Client: The target is aconitate hydratase from Lysinibacillus: MISFEQRRLLHKFVVYDMAVQSLQRDYKVIENLKMSKVYLPILDKLLDDISQECYNAKRLLAKDKIRVVKWEKKCEYFSDLTVATAGEDLVLTYANQALKTQVEKLLLSHQNK

The starting design is a 64-residue minibinder: MTAEEVLEIYQTAGNNEESRRQILEQMLADIKDPEKRRLMEELIKNFPKMSNEEILEVFEKIFA

Predicted structure:
Amino acid sequence: MISFEQRRLLHKFVVYDMAVQSLQRDYKVIENLKMSKVYLPILDKLLDDISQECYNAKRLLAKDKIRVVKWEKKCEYFSDLTVATAGEDLVLTYANQALKTQVEKLLLSHQNK
Amino acid sequence: MTAEEVLEIYQTAGNNEESRRQILEQMLADIKDPEKRRLMEELIKNFPKMSNEEILEVFEKIFA
């Protein structure tokens, strides 16, 4: 079992990691567009900022011996996150749409910098 | 930690009542102030019949 403060840090990592993966997929698409030279510096800045925070969250979780083991999509609406801890492993169920909404909110907040 | 941050974590449970309960009980385990513990215990009893707005108002009383 983890504390709620550890749960908060884990959630931050999950959202930031999903944002990084989304940006990496979008980068591959955008680099082939006619206006790629306009868009790619924006994605690079977002990716740098979010990746740094993602790594920081991962490092802090590791100090508490908390590590994400896997994501497993269970159905269209839910996914399971398996987390290794100092004690027993945890399985946390996440609503897919809530995560998608929170990743979008994160990306939008970084655009206004 | 703000009430909005707490609500975002709570909302990861979607409409799954058991997952919502587990998150609320995890919050309670970390609360030491007797008055805030009482508010959270009442929330755990009543949340299935509460709107998200009502739940956020309780979070605002518990979390600064």
């Amino acid at each position: 079992m983890i504390s709620f403060e550890q749960r908060r840090l884990l959630h931050k990592f999950v959202v930031y990691d999903m944002a990084v993966q989304s940006l990496q997929r979008d980068y591959k698409v955008i680099e082939n567009l006619k206006m790629s030279k306009v868009y790619l510096p924006i994605l690079d800045k977002l990716l740098d900022d979010i990746s740094q925070e993602c790594y920081n969250a991962k490092r802090l979780l590791a100090k508490d011996k908390i590590r994400v083991v896997k994501w497993e999509k269970k159905c269209e609406y839910f996914s399971d996150l398996t987390v290794a801890t100092a004690g027993e492993d945890l399985v946390l169920t996440y609503a897919n749409q809530a995560l998608k909404t929170q990743v979008e909110k994160l990306l939008l907040s970084h655009q206004n910098k | 930690m703000t009430a909005e941050e707490v609500l975002e974590i709570y909302q990861t449970a979607g409409n799954n009542e058991e997952s919502r309960r587990q998150i609320l009980e995890q919050m309670l385990a970390d609360i030491k102030d007797p008055e805030k513990r009482r508010l959270m215990e009442e929330l755990i009893k009543n949340f299935p019949k509460m709107s998200n707005e009502e739940i956020l108002e309780v979070f605002e009383k518990i979390f600064a």

Where do they meet?

Consultant: Two binder helices lie against the target's N-terminal helix, around F4, R7, R8 and H11. Binder helix 1 also reaches target strand residues Y94 and A95, and target Q102 and K105 on another helix. All structures and outcomes here are computed predictions, untested by experiment.

Client: The first candidate is I9->L. The binder's I9, in helix 1, rests against target F4, R8 and H11.

Consultant: Predicted affinity falls, and the start remains the running best. No reliable bound arrangement emerges. Leucine is about as large and hydrophobic as isoleucine, so the branching of the side chain probably matters.

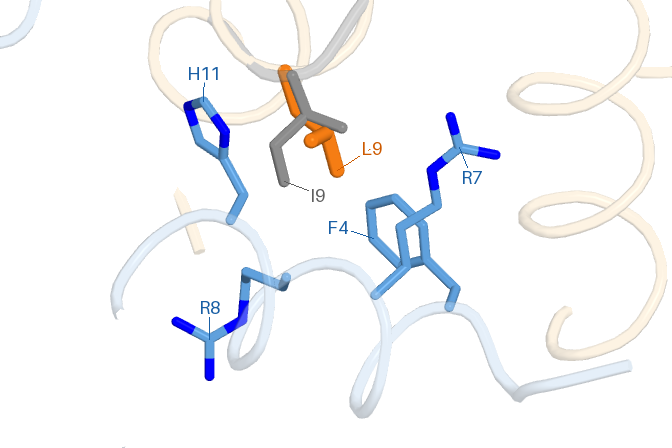
I9->L beside target F4, R7, R8 and H11, with the old side chain gray, the new one orange and target residues blue. Only one of the repeated predictions is pictured each time, with dashes for its possible hydrogen bonds; a bond that most other predictions lack is treated as absent in the text.

Client: What about T12->I? This helix 1 threonine touches target Y94, and its backbone hydrogen-bonds to that of target A95.

Consultant: Predicted affinity falls sharply, and the binder cannot be placed with confidence. The two backbones come close here, perhaps leaving too little room for isoleucine.

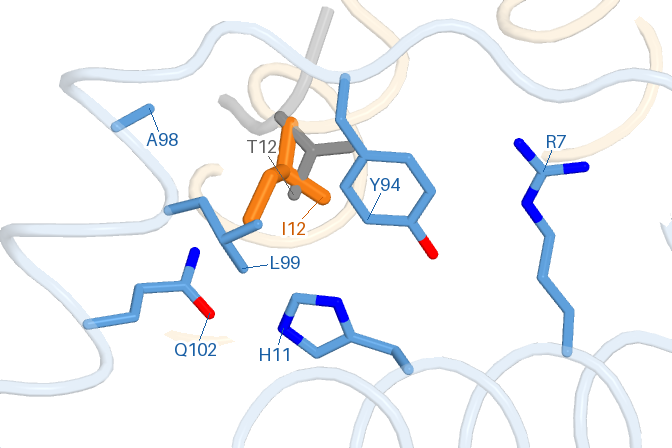
T12->I among target H11, Y94, A98 and L99.

Client: And I9->T + N15->F? Binder I9 contacts target F4, R8 and H11, while loop residue N15 only grazes target F78.

Consultant: There is a large fall in predicted affinity, with no dependable model of the complex. Threonine may weaken the hydrophobic packing at position 9, but neither mutation can be blamed alone.

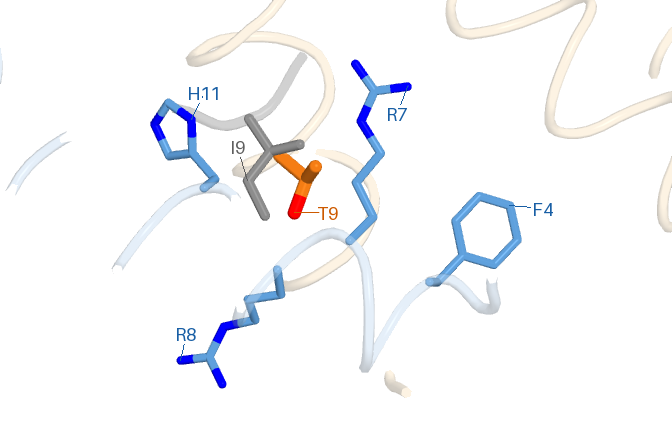
I9->T with target F4, R7, R8 and H11.

Client: How does T12->L fare, replacing the threonine that meets target Y94 and A95?

Consultant: Predicted affinity falls steeply, and the binding mode is uncertain. Leucine and isoleucine branch differently yet both do poorly, which suggests that bulk is the trouble.

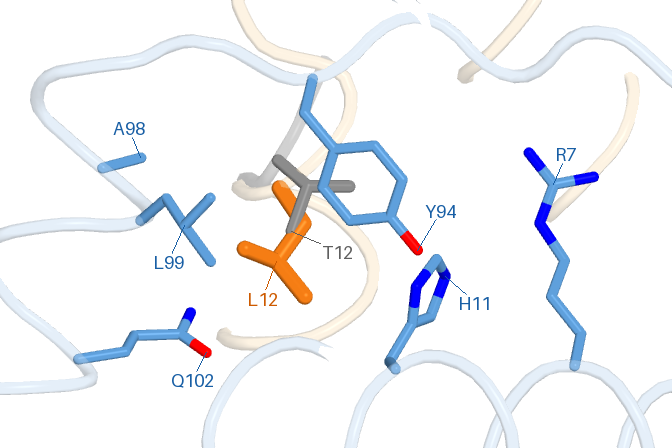
T12->L near target Y94, A98, L99 and Q102.

Client: Take D30->F. In helix 2, D30 lies against target F4 and hydrogen-bonds to its backbone.

Consultant: Predicted affinity falls a long way, leaving no trustworthy pose. Aspartate suits the exposed backbone NH groups at the start of a helix, where target F4 sits. A phenylalanine side chain would presumably forfeit that bond.

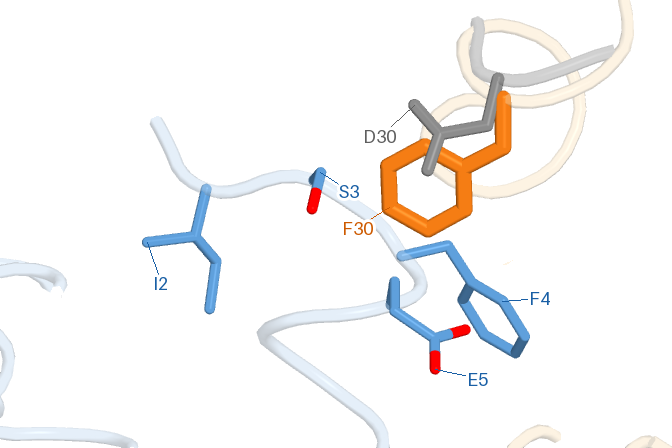
D30->F laid onto the earlier design's pose, beside target S3, F4 and E5.

Client: What happens with M1->P? The binder's first residue, just ahead of helix 1, touches target F4 and R8.

Consultant: Predicted affinity rises greatly, making this the running best. P1 keeps the contact with target R8 but not with F4, so the contacts don't explain the gain. Proline's rigid ring might steady the entry into the helix.

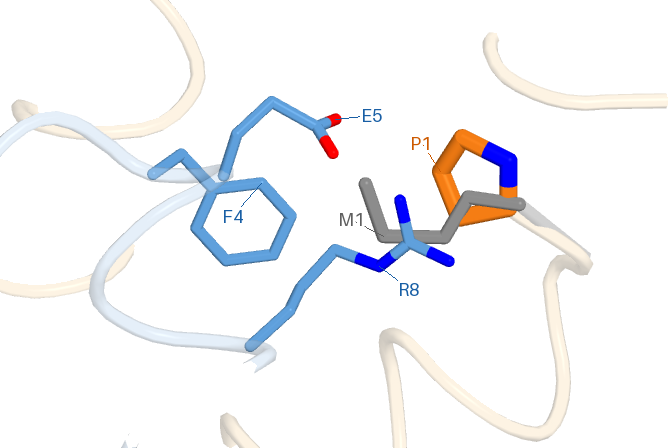
M1->P next to target F4, E5 and R8.

Client: With P1 carried forward, consider Q26->I. In helix 2, Q26 leans on target F4 and hydrogen-bonds to target R7 and the backbone of target I2.

Consultant: Predicted affinity falls. I26 packs against target M1, F4 and R7 but makes neither hydrogen bond. Target R7 trades contact with binder I23 for binder I9, and binder D30 picks up target S3. The new packing apparently doesn't repay the lost polar bonds.

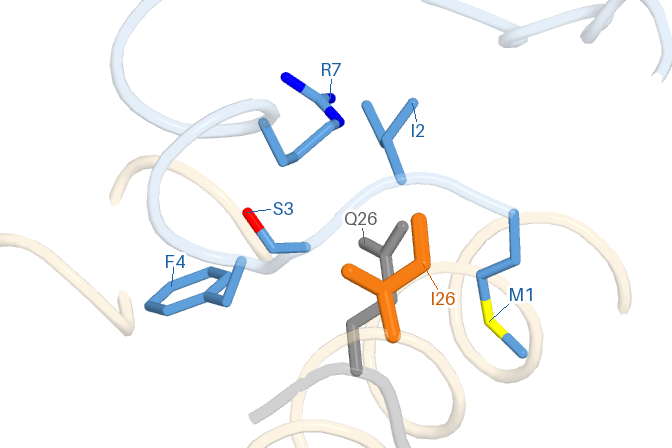
Q26->I with target M1, I2, F4 and R7.

Client: And N16->F + Q26->L? Loop residue N16 sits against target F78, and Q26 engages target I2, F4 and R7.

Consultant: This candidate's predicted affinity falls heavily, and its placement is unresolved. Leucine, like isoleucine, lacks glutamine's hydrogen-bonding group, though the bulky ring at position 16 could also be responsible.

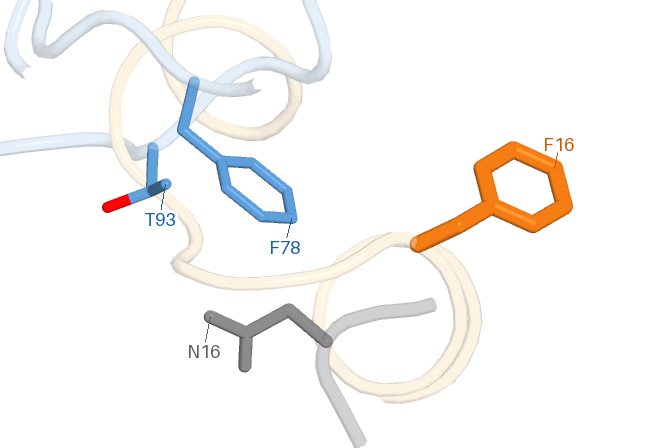
N16->F superimposed on the earlier design's pose, near target F78 and T93.

Client: What does D30->R do? In the running best, D30 hydrogen-bonds to the backbone of target F4.

Consultant: Predicted affinity falls sharply, without a convincing complex. Arginine is a long, positive hydrogen-bond donor, probably a poor substitute for a short, negative acceptor.

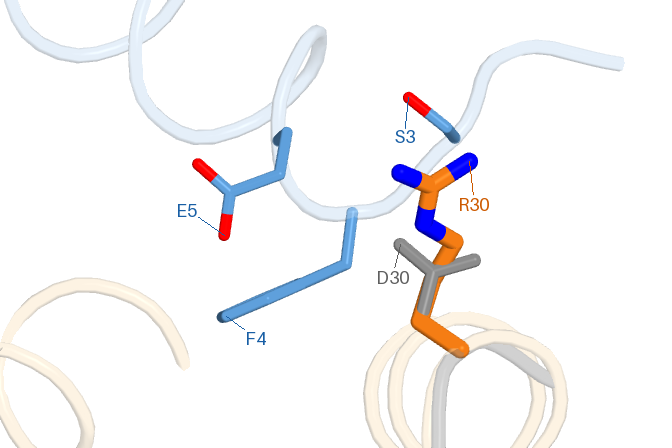
D30->R laid onto the earlier design's pose, with target S3, F4 and E5.

Client: Consider T12->A + Q26->E. Binder T12 meets target Y94 and A95, while Q26 meets target I2, F4 and R7.

Consultant: Predicted affinity rises, and both mutations join P1 in the running best. A12 preserves threonine's packing and backbone bond. E26 loses the bond to target I2, stays against target F4 and forms a salt bridge with target R7, which binder I9 now touches too. Charge pairing could help, as could alanine's small size and preference for helices, but their contributions can't be separated.

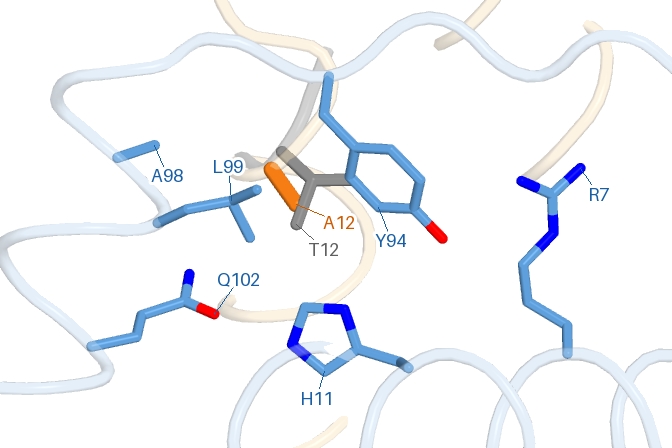
T12->A among target H11, Y94, A98 and L99.

Client: How about S19->A? This helix 2 serine only brushes target T93.

Consultant: There is a rise in predicted affinity, so A19 enters the running best. It settles against target T93, and binder E26 adds packing against target R7. Alanine probably favors the helix and fits against the target's strand without burying a hydroxyl.

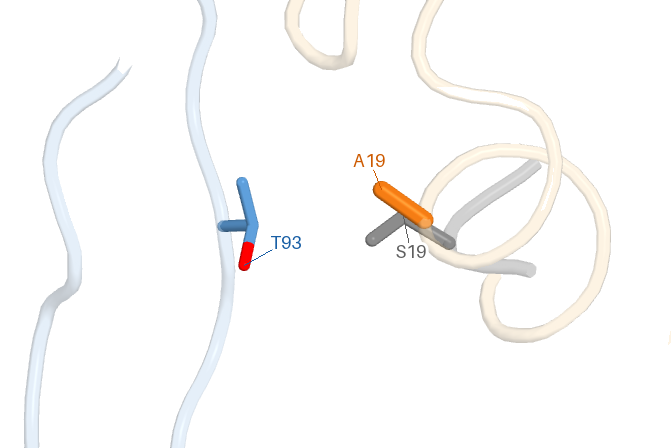
S19->A beside target T93.

Client: And I23->E? In helix 2, I23 rests on target R7.

Consultant: Predicted affinity falls steeply, even though E23 forms a salt bridge with that arginine. Contacts shift widely: binder P1 and I9 lose target R8, and binder E26 loses target F4. Meanwhile binder P1, A29 and Q22 gain target F4, M1 and the V91 backbone, respectively. Another acid so near binder E26 may unsettle the fit.

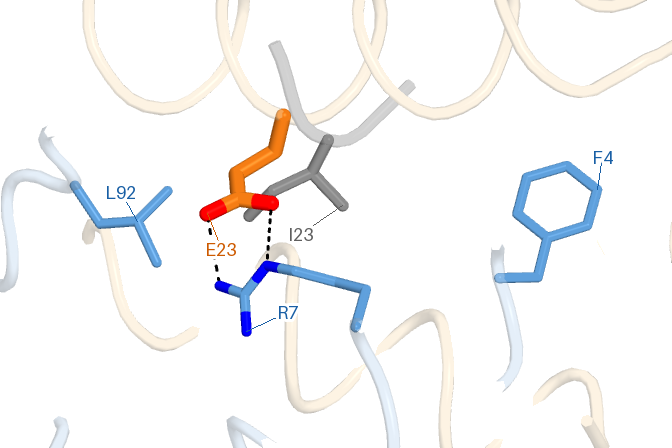
I23->E with target F4, R7 and L92.

Client: What of E5->W? The binder's E5, in helix 1, forms a salt bridge with target R8.

Consultant: A large fall in predicted affinity follows, and no pose is credible. Tryptophan removes the negative charge and adds bulk, either of which could be costly.

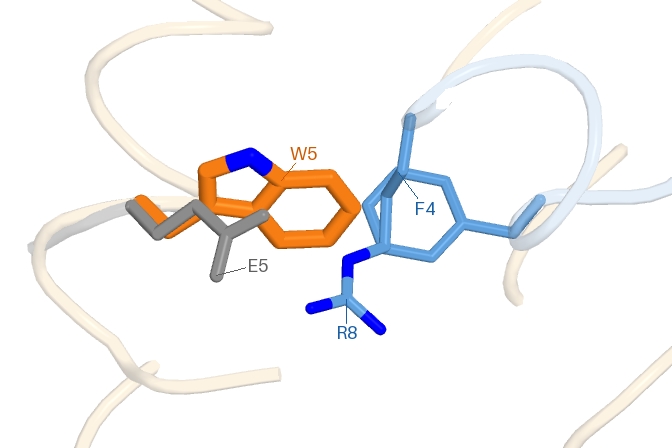
E5->W overlaid on the earlier design's pose, near target F4 and R8.

Client: Take Q11->Y + E26->W. In helix 1, Q11 skims target A98 and Q102. Binder E26 contacts target M1, I2 and F4 and pairs with target R7.

Consultant: Predicted affinity falls far below the running best, with the binder's position unclear. Losing the salt bridge is a plausible cause, but the tyrosine may contribute.

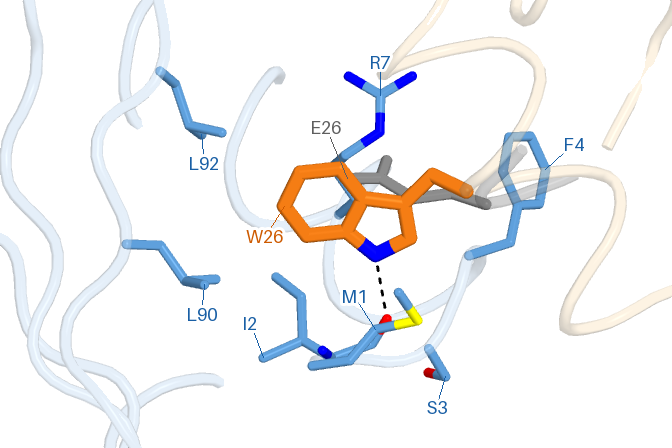
E26->W amid target M1, I2, F4 and R7.

Client: What about E8->S? In helix 1, E8 packs against target Q102, makes a backbone hydrogen bond with it and forms a salt bridge with target K105.

Consultant: Predicted affinity falls sharply. Only the backbone bond survives. Serine is short and neutral, so glutamate's reach and charge both seem useful.

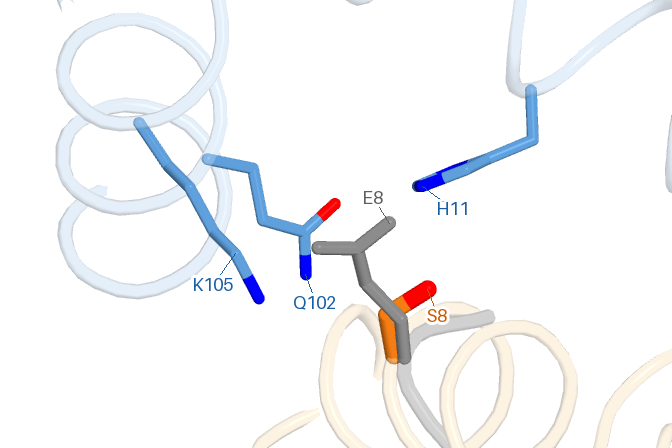
E8->S with target H11, Q102 and K105.

Client: And Q22->F? This helix 2 glutamine makes only glancing contact with target R7, V91 and L92.

Consultant: Here predicted affinity falls greatly. F22 lies against target R7, while binder I23 loses its contact there. The ring may displace a better-fitting neighbor.

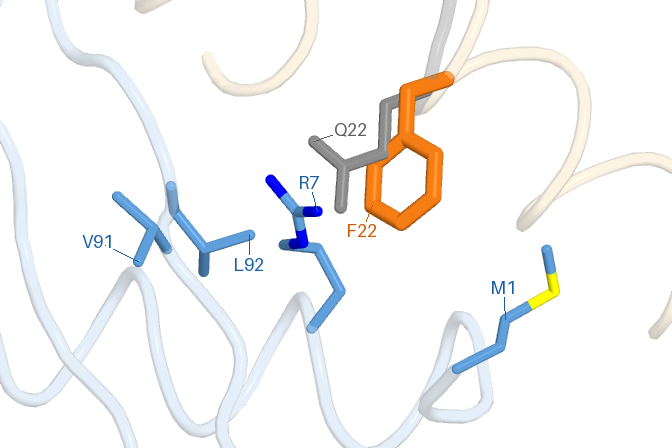
Q22->F near target M1, R7, V91 and L92.

Client: How does E8->K fare, replacing the glutamate that engages target Q102 and K105?

Consultant: Predicted affinity falls heavily, and no reliable complex appears. Lysine likely repels target K105. Together with the serine result, this argues for an acid here.

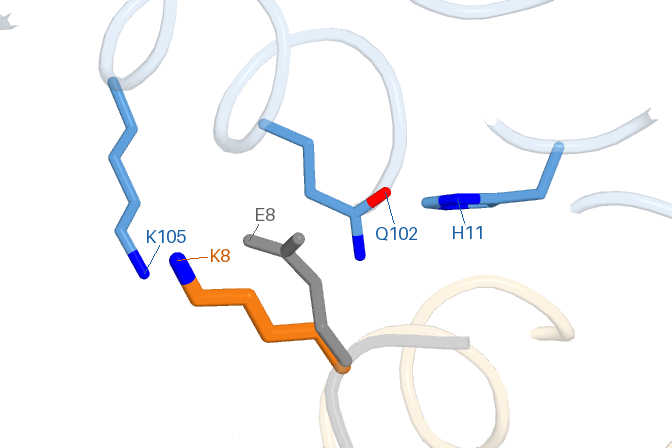
E8->K laid onto the earlier design's pose, beside target H11, Q102 and K105.

Client: Consider A13->N. In helix 1, A13 scarcely reaches target F78, T93 and A95.

Consultant: The fall in predicted affinity is large. N13 only grazes target T93, Y94 and A95, and binder N16 loses its packing against target F78. Asparagine is larger and less suited to helices, so it may disturb the adjoining loop.

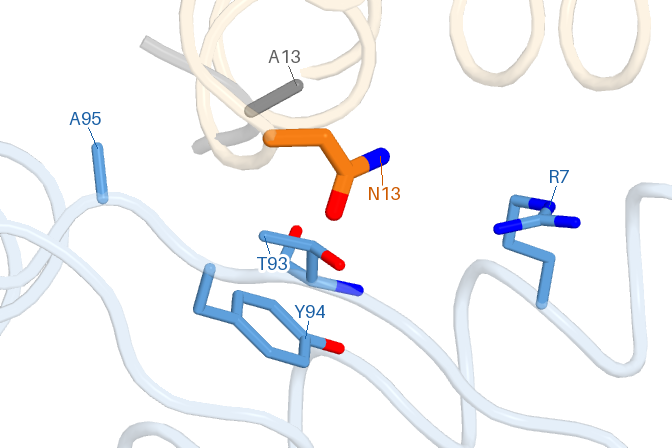
A13->N with target T93, Y94 and A95.

Client: What happens with D30->M, at the aspartate bonded to the backbone of target F4?

Consultant: Predicted affinity falls steeply. M30 touches target F4, but the hydrogen bond is gone. As with phenylalanine and arginine, the likely cost is losing a short, negatively charged acceptor.

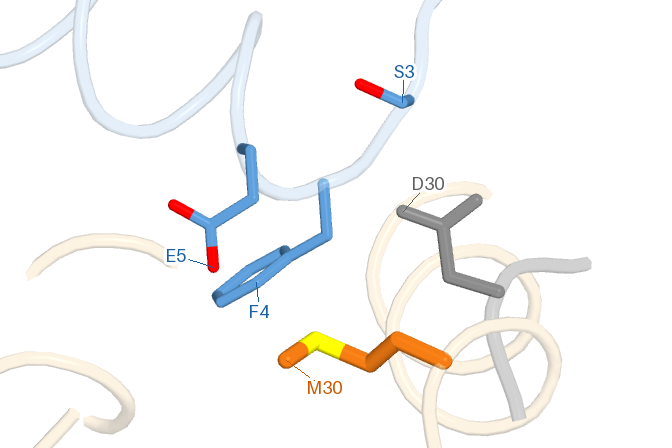
D30->M next to target S3, F4 and E5.

Client: Which design ranks best overall?

Consultant: The one carrying M1->P + T12->A + S19->A + Q26->E. Its predicted affinity is far above the start's, and its interface is modelled with confidence. Its sequence is: PTAEEVLEIYQAAGNNEEARRQILEEMLADIKDPEKRRLMEELIKNFPKMSNEEILEVFEKIFA

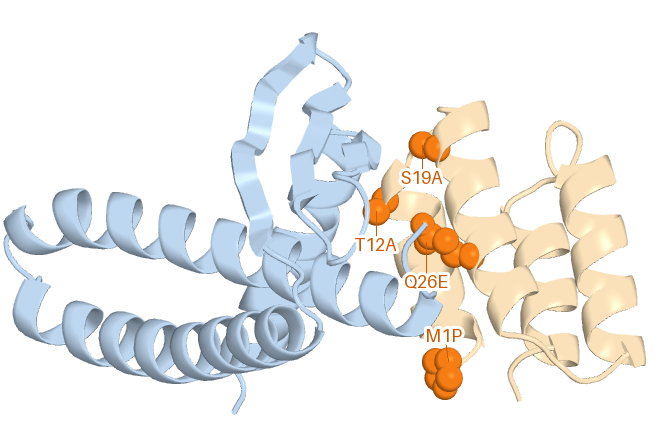
The whole final complex, with the target pale blue, the binder pale orange and side chains that differ from the start as orange spheres.

Client: So what does this target want from a binder?

Consultant: The predictions favor a hydrophobic center, with binder V6, I9 and M27 around target F4, and I9 and I23 against target R7. Acids surround it: binder E5, E8 and E26 pair with target R8, K105 and R7, respectively, while binder D30 hydrogen-bonds to the backbone of target F4.

They also favor proline at binder position 1 and small side chains facing the target's strand, namely alanine at 12, 13 and 19. There the backbone of binder A12 bonds to target A95, and nearby binder N16 rests on target F78.

They disfavor added bulk at 12, 13 or 22, reshaping I9, putting an acid at 23, and replacing the interface acids with neutral or positive residues, even when the replacement makes a new contact.